# Mutating a minibinder against a winged helix-turn-helix protein

The target was a winged helix-turn-helix domain-containing protein from Eubacteriales.

Target sequence: MLNKQVEYLTIKSIRGKISTFLIEQYNTFGSLTFVLPMNRKEFAEFLNVSRPSLSREMSRMRDEGIIDFHMSAVKIIDLDRLKKHL

Starting minibinder: SELVEEALELFREPLEDVLREAEERGIDAEWYAEVVIESFRQLIKRHLEENGGKLSKSELRRIARGYAERLEEALERAAEEDEDEDEDEDED

The two are predicted to dock like this:
């Protein structure tokens, strides 16, 4: 209960928060692809970051080939690079 | 794996409606299908593990339709933000 949420609270970078969340989804579901149960605004609220900052960082991660996404659908493209931002 | 393949077959019909909606919102249907078919496969594997490797056809159908409904809801909720999701950075 508290170990993952405490880890989130200590994460300072937006990319670190995104990466932690997506890796948790991968670990839980065993899939590199998934559809988040939240829209971008809700995701930003969950991560405690602004929506514009979240959108910009996700776009940067997509441009770098780490993830792909459309709306709430996400593909983890390079899991190793995603893990480096933990 | 035979039950996973049966579930995937039961998922095809509900998926068609979801893919049509995704295309209407500008998402490539083949891309979206790849995402959701694999995530559905993993969802079924988890249900099988929870149920001793046994699920009836009606249970598989219920899971497939339920997942499709969740996908439609996710598309609708994301569409409510289409005008707010600005990818081209028009701030300056």
């Amino acid at each position: 209960m508290l170990n993952k949420q405490v880890e989130y609270l200590t994460i300072k970078s937006i990319r670190g928060k995104i990466s932690t969340f997506l890796i948790e989804q991968y670990n839980t579901f065993g899939s590199l692809t998934f559809v988040l149960p939240m829209n971008r605004k809700e995701f930003a609220e969950f991560l405690n970051v602004s929506r514009p900052s979240l959108s910009r960082e996700m776009s940067r991660m997509r441009d770098e080939g780490i993830i792909d996404f459309h709306m709430s659908a996400v593909k983890i493209i390079d899991l190793d690079r995603l893990k480096k931002h933990l | 794996s035979e039950l996973v393949e049966e579930a995937l077959e039961l998922f095809r019909e509900p998926l068609e409606d979801v893919l049509r909606e995704a295309e209407e919102r500008g998402i490539d249907a083949e891309w979206y299908a790849e995402v959701v078919i694999e995530s559905f496969r993993q969802l079924i594997k988890r249900h099988l593990e929870e149920n001793g490797g046994k699920l009836s056809k009606s249970e598989l159908r219920r899971i497939a339709r339920g997942y499709a409904e969740r996908l439609e809801e996710a598309l609708e909720r994301a569409a409510e933000e289409d005008e707010d999701e600005d990818e081209d950075e028009d701030e300056d």

All structures and effects described here came from computational predictions of the interface, not from measurements.

## V36N + E81T

The first mutant, V36N + E81T, was computed to be strongly unfavorable relative to the starting design, which served as the baseline. Binder Glu81, in helix 3, had rested against target Asn39, Arg40, Lys41 and Arg51, hydrogen-bonding to the backbone of Arg40 and Lys41 and forming a salt bridge with Arg51. Threonine lacks the reach and charge for that arrangement. In helix 2, binder Val36 had only grazed target Val35. The mutant could not be placed reliably on the target, and either mutation may have contributed.

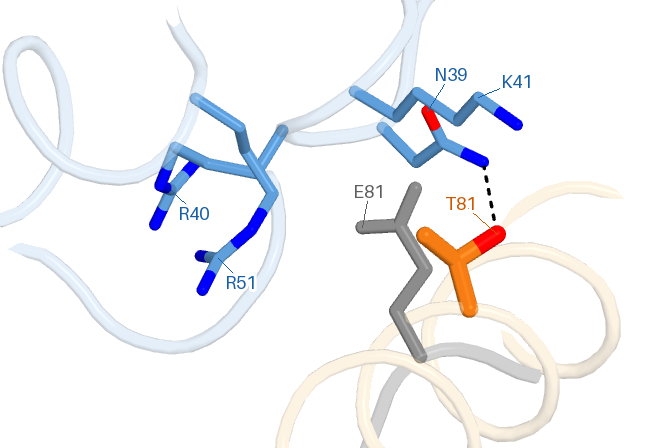
E81T is shown with target Asn39, Arg40, Lys41 and Arg51, with the old side chain gray, the new one orange and target residues blue. Throughout, dashed lines are the polar contacts of just the one model drawn; the description keeps to bonds found in a majority of the models.

## A74G + L75F

A74G + L75F, both in helix 3, was computed to be unfavorable. Binder Ala74 had lightly touched target Val35, Leu36 and Ser72, whereas glycine only brushed Met71. Binder Phe75 made fuller contact with target Met71 than leucine had. Glycine may have loosened the helix, or the larger ring may have fitted awkwardly.

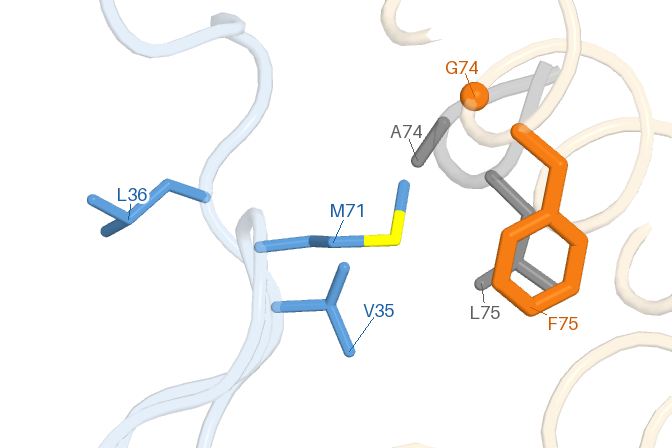
A74G + L75F is shown with target Val35, Leu36 and Met71.

## W31R + E85W

The computed effect of W31R + E85W was strongly unfavorable. Binder Trp31, in helix 2, had lain across target Asp68, Phe69, His70, Ala73 and Lys75, with a hydrogen bond to Asp68. Flexible, cationic arginine is probably a poor substitute for a ring beside that lysine. Binder Glu85, in the tail, had scarcely reached target Arg51, making position 31 the likelier cause, although no dependable complex was predicted.

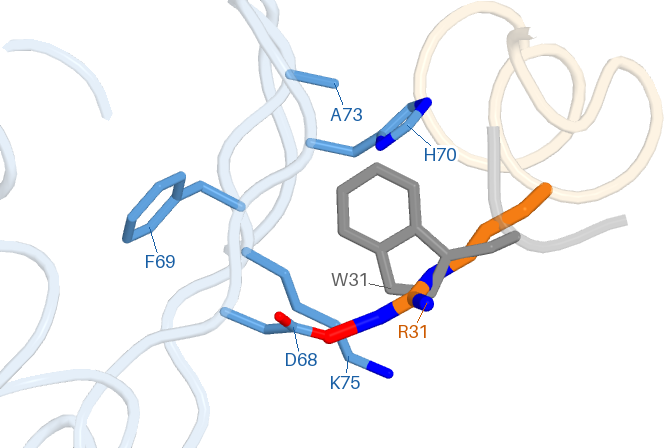
W31R is shown with target Asp68, Phe69, His70, Ala73 and Lys75.

## R46P + E81Q

R46P + E81Q was unfavorable in the calculation. Binder Arg46, in helix 2, had leaned on target Phe29, and neither new residue kept a consistent target contact. Proline tends to disrupt helices. Glutamine preserves the length of glutamate, so its lost contacts hinted that charge mattered at position 81, though the proline could also have displaced the binder.

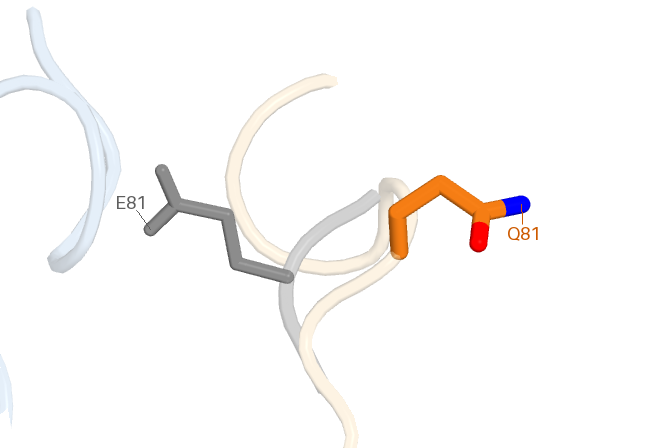
E81Q is shown with the old binder superimposed on the new pose and no target residue near enough to draw.

## E34Y + V35A

E34Y + V35A, in helix 2, was computed to be highly unfavorable. Binder Glu34 had formed a salt bridge with target Lys75, while binder Val35 had nestled against Thr33, Phe34 and Lys75 and made a backbone hydrogen bond to Thr33. Removing a charge pair and trimming the adjacent nonpolar surface plausibly explained why the mutant had no well-defined binding mode.

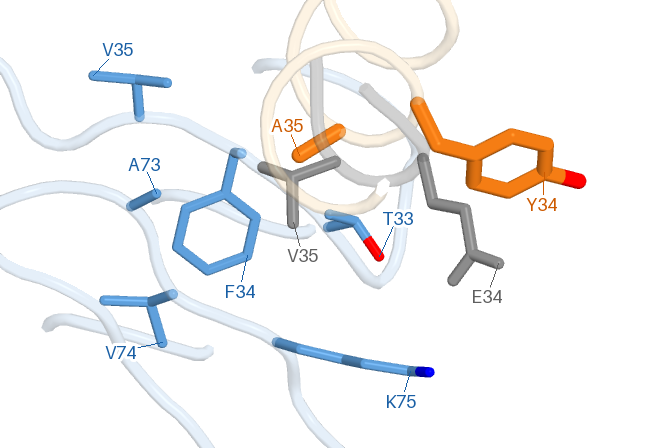
E34Y + V35A is shown with target Thr33 to Val35 and Ala73 to Lys75.

## V35H + Q42N

A large unfavorable effect was computed for V35H + Q42N. Histidine put a bigger, more polar group where binder Val35 had fitted against the target strands. Farther along helix 2, asparagine shortened binder Gln42, which had met target Gly30 and Ser31. Crowding at position 35 was a reasonable inference, but the mutant's placement was too uncertain to confirm it.

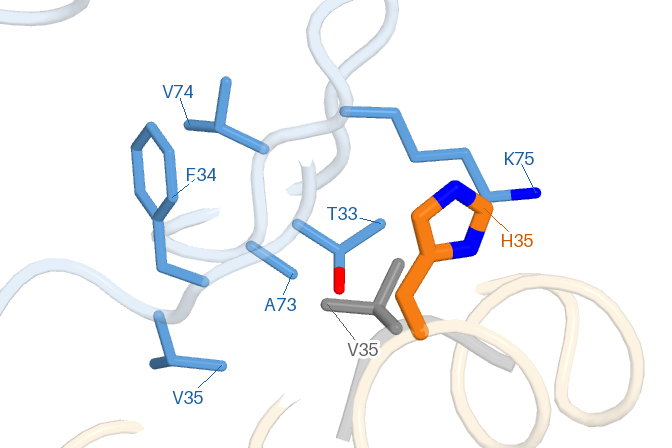
V35H is superimposed on the baseline pose beside target Thr33 to Val35 and Ala73 to Lys75.

## E85Q + E87S

E85Q + E87S was computed to be essentially neutral and was not retained. Binder Glu85 gave up its marginal contact with target Arg51, and position 87 had no persistent partner before or after. These two tail charges appeared to contribute little.

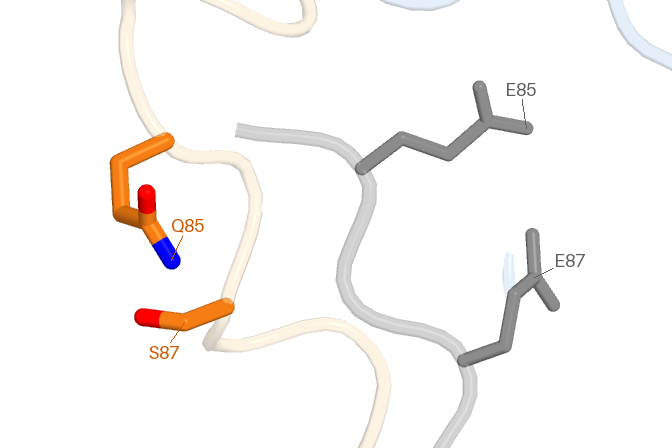
E85Q + E87S is shown with the old binder superimposed on the new pose and no target residue within drawing range.

## R77V + E81I

For R77V + E81I, the prediction was strongly unfavorable. Binder Arg77, in helix 3, had formed a salt bridge with target Glu42, a hydrogen bond to the Pro37 backbone and another, through its own backbone, to Asn39. With Glu81 one turn away, it made a polar patch whose side-chain bonds valine and isoleucine cannot reproduce. No reliable complex emerged.

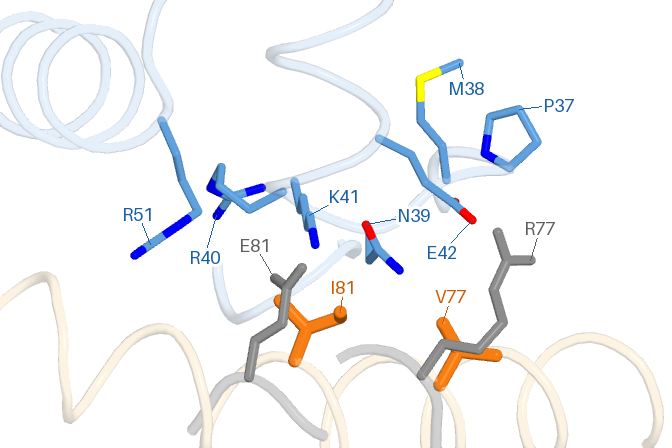
R77V + E81I is shown with target Pro37 to Glu42 and Arg51.

## Y32F + E81R

Y32F + E81R was computed to be very unfavorable. Binder Tyr32, in helix 2 against target Ala73, lost only its hydroxyl. The mutation at 81, however, brought positive charge to a site lined by target Arg40, Lys41 and Arg51. Repulsion was the more plausible explanation, though the mutant's contacts could not be assigned.

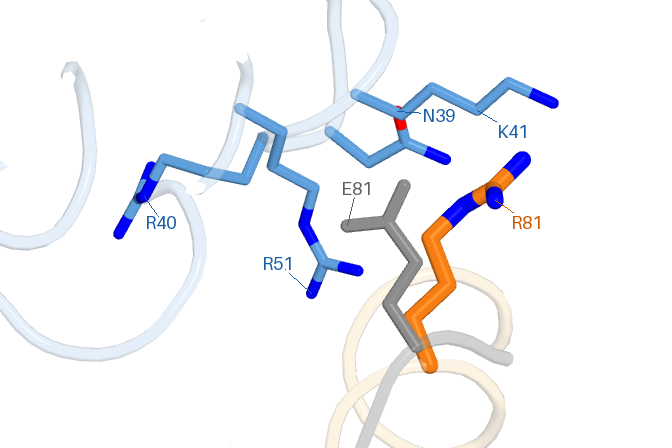
E81R is superimposed on the baseline pose beside target Asn39, Arg40, Lys41 and Arg51.

## W31V + E81Y

The calculation rated W31V + E81Y strongly unfavorable. Valine offered much less surface than binder Trp31 had spread over the target strands, and tyrosine could not replace the salt bridge from binder Glu81 to target Arg51. With both regions altered, no convincing binding geometry remained.

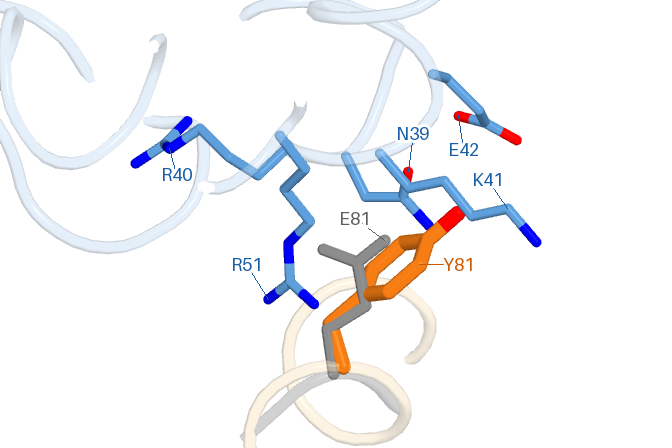
E81Y is superimposed on the baseline pose beside target Asn39 to Glu42 and Arg51.

## R77I + E91S

R77I + E91S had a large unfavorable computed effect. Binder Ile77 touched target Met38 and Asn39 but lacked the arginine's hydrogen bonds and its salt bridge to Glu42. Binder Glu81 also lost its packing against target Arg51. Since tail position 91 had no lasting contact in either form, the missing arginine was probably responsible.

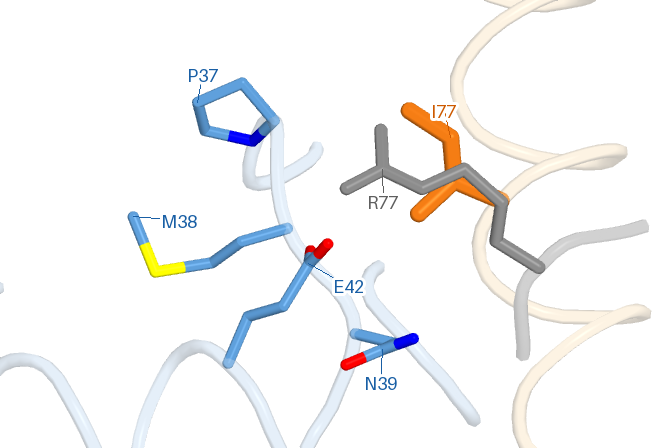
R77I is shown with target Pro37, Met38, Asn39 and Glu42.

## L75I + E81W

L75I + E81W was computed to be sharply unfavorable. Binder Leu75 had only skimmed target Met71, whereas tryptophan at 81 put a bulky neutral ring in place of a well-connected carboxylate. The binder's position became uncertain, consistent with a need for the acid, although Glu81 was never mutated alone.

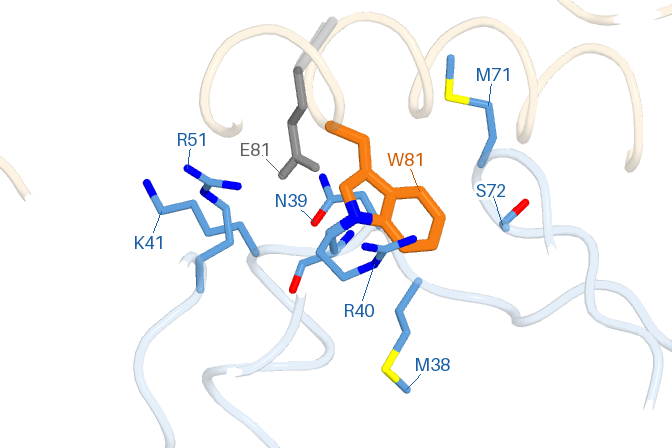
E81W is shown with target Met38 to Lys41, Arg51, Met71 and Ser72.

## E38I + A79P

With E38I + A79P, the computed result was strongly unfavorable. Binder Glu38 had made glancing contact with target Ser31 and Thr33, as had binder Ala79 with Met71. Such light contacts did not explain the loss of a defined complex. Proline may instead have distorted helix 3 between Arg77 and Glu81.

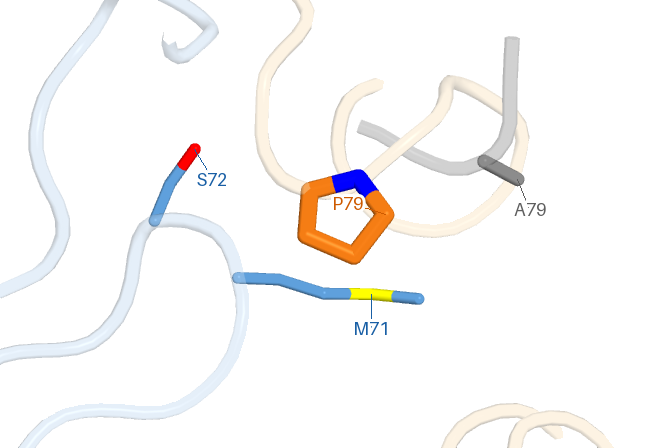
A79P is superimposed on the baseline pose beside target Met71 and Ser72.

## W31Y + R46K

W31Y + R46K was computed to be unfavorable. Binder Tyr31 kept the tryptophan's contacts and added a hydrogen bond to the target Phe69 backbone, while Lys46 exchanged packing on target Phe29 for a bond to the Thr28 backbone. Binder Asp28 gained target His70 and binder Val35 gained Ala73, but binder Arg25 and Ala78 both lost their packing on Met71. The losses may have outweighed the gains.

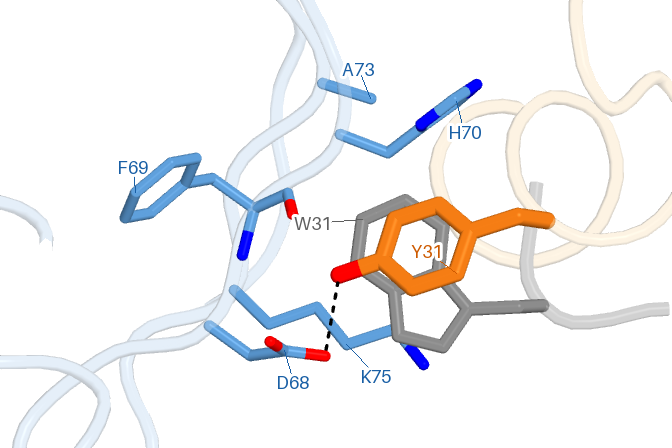
W31Y is shown with target Asp68, Phe69, His70, Ala73 and Lys75.

## E34Q + R77L

An unfavorable effect was computed for E34Q + R77L. Binder Gln34 held target Lys75 by a hydrogen bond in place of a salt bridge. Binder Leu77 lay against target Met38, Asn39 and Glu42 without the arginine's polar bonds. Both positions stayed in contact, suggesting that proximity did not make up for two lost charge pairs.

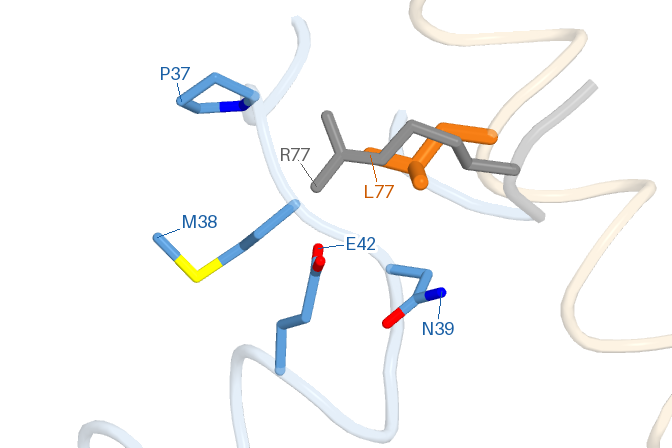
R77L is shown with target Pro37, Met38, Asn39 and Glu42.

## Q42G + R70Y

Q42G + R70Y was computed to be favorable and became the baseline. In helix 3, binder Arg70 had lacked a stable partner, but tyrosine settled against target Val35 and Pro37 and hydrogen-bonded to the Val35 backbone. A ring bearing a hydroxyl suits such a nonpolar patch with exposed backbone. That gain probably outweighed the lighter contact of binder Gly42, which just reached target Phe29 and Gly30, and the lost packing of binder Glu81 against Arg51.

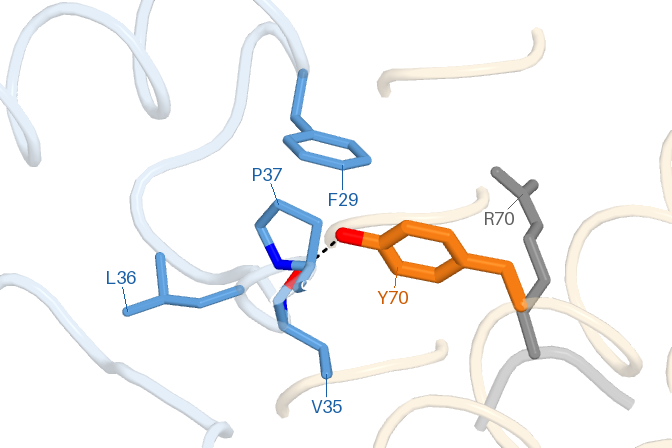
R70Y is shown with target Phe29, Val35, Leu36 and Pro37.

## W31Y + R46K with Gly42 and Tyr70

On this baseline, W31Y + R46K was computed to be favorable and was carried forward. Binder Tyr31 again added the bond to the target Phe69 backbone, and binder Asp28 and Val35 again gained His70 and Ala73. Binder Arg46 had here touched target Thr28 and bonded to the Asn27 and Thr28 backbones. Lysine kept the Asn27 bond and lay along Thr28, Phe29 and Gly30. Binder Ile27 and Ala78 lost packing on target Met71.

The same pair thus had opposite effects in two backgrounds. Perhaps Gly42 left room for lysine to fit more closely against the target.

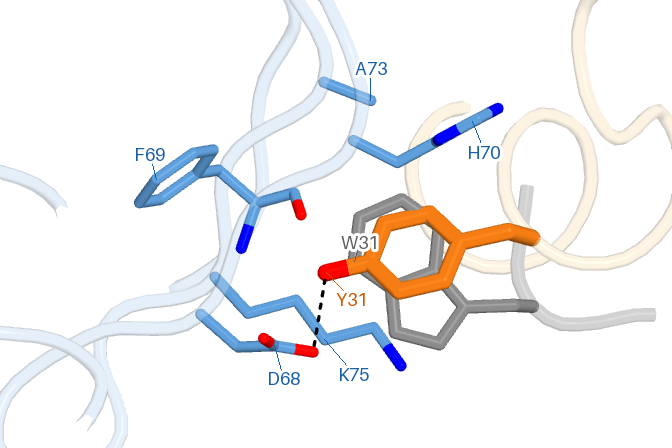
W31Y is shown in this background with target Asp68, Phe69, His70, Ala73 and Lys75.

## E16R + I27F

E16R + I27F gave a favorable computed change and joined the baseline. Binder Ile27, in the loop before helix 2, had by now only brushed target His70 and Met71. Phenylalanine packed against Met71, whose sulfur-containing side chain pairs well with aromatic rings. Binder Tyr32 also gained contacts with target His70 and Met71 and a hydrogen bond to the Ser72 backbone. Position 16, in helix 1, had no regular target contact before or after, so Phe27 was the likelier contributor, though it was not tested alone.

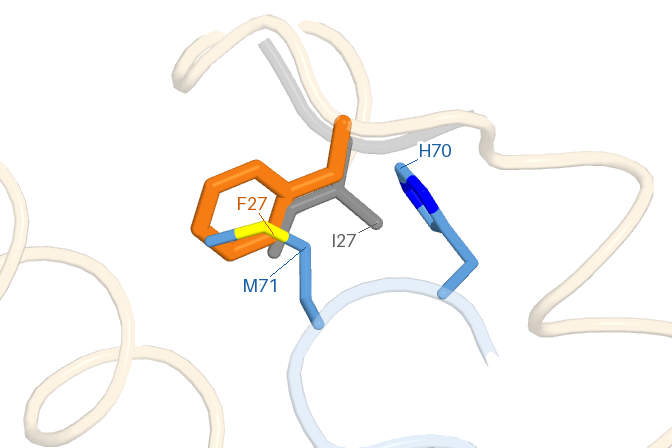
I27F is shown with target His70 and Met71.

## E38K + E89Y

E38K + E89Y was computed to make no appreciable difference, and the baseline stood. Binder position 38 grazed target Ser31 and Thr33 with either charge, and tail position 89 remained unengaged. A new contact between binder Ser39 and target Phe29 brought no evident benefit.

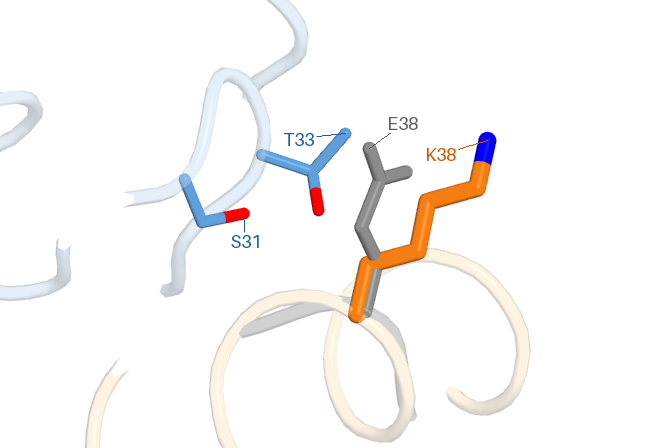
E38K is shown with target Ser31 and Thr33.

## E16R + I27F + W31Y + Q42G + R46K + R70Y

The best design carried these six mutations. It was computed to be far more favorable than the start, with a confidently predicted interface.

Final sequence: SELVEEALELFREPLRDVLREAEERGFDAEYYAEVVIESFRGLIKKHLEENGGKLSKSELRRIARGYAEYLEEALERAAEEDEDEDEDEDED

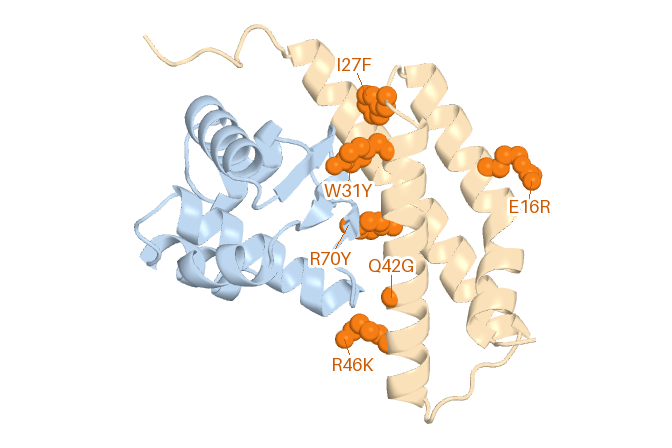
The final complex is shown with the target pale blue, the binder pale orange and the side chains that differ from the start as orange spheres.

The predictions favored aromatic binder residues at three sites: phenylalanine at 27 against target Met71, tyrosines at 31 and 32 over the region from Asp68 to Lys75, and tyrosine at 70 against Phe29, Val35 and Pro37. They also favored keeping compact binder Val35 against the target strands, along with three charge pairs: binder Glu34 with target Lys75, Arg77 with Glu42, and Glu81 with Arg51, the last reinforced by bonds to the target backbone. Binder Lys46 with Tyr31 was preferred only once Gly42 and Tyr70 were present.

Because mutations came in pairs, these individual preferences remained inferences. The tail and position 38 tolerated some changes. The predictions disfavored designs that replaced Glu81, made position 77 hydrophobic, removed the ring at 31, put alanine or histidine at 35, or introduced proline into the contacting helices.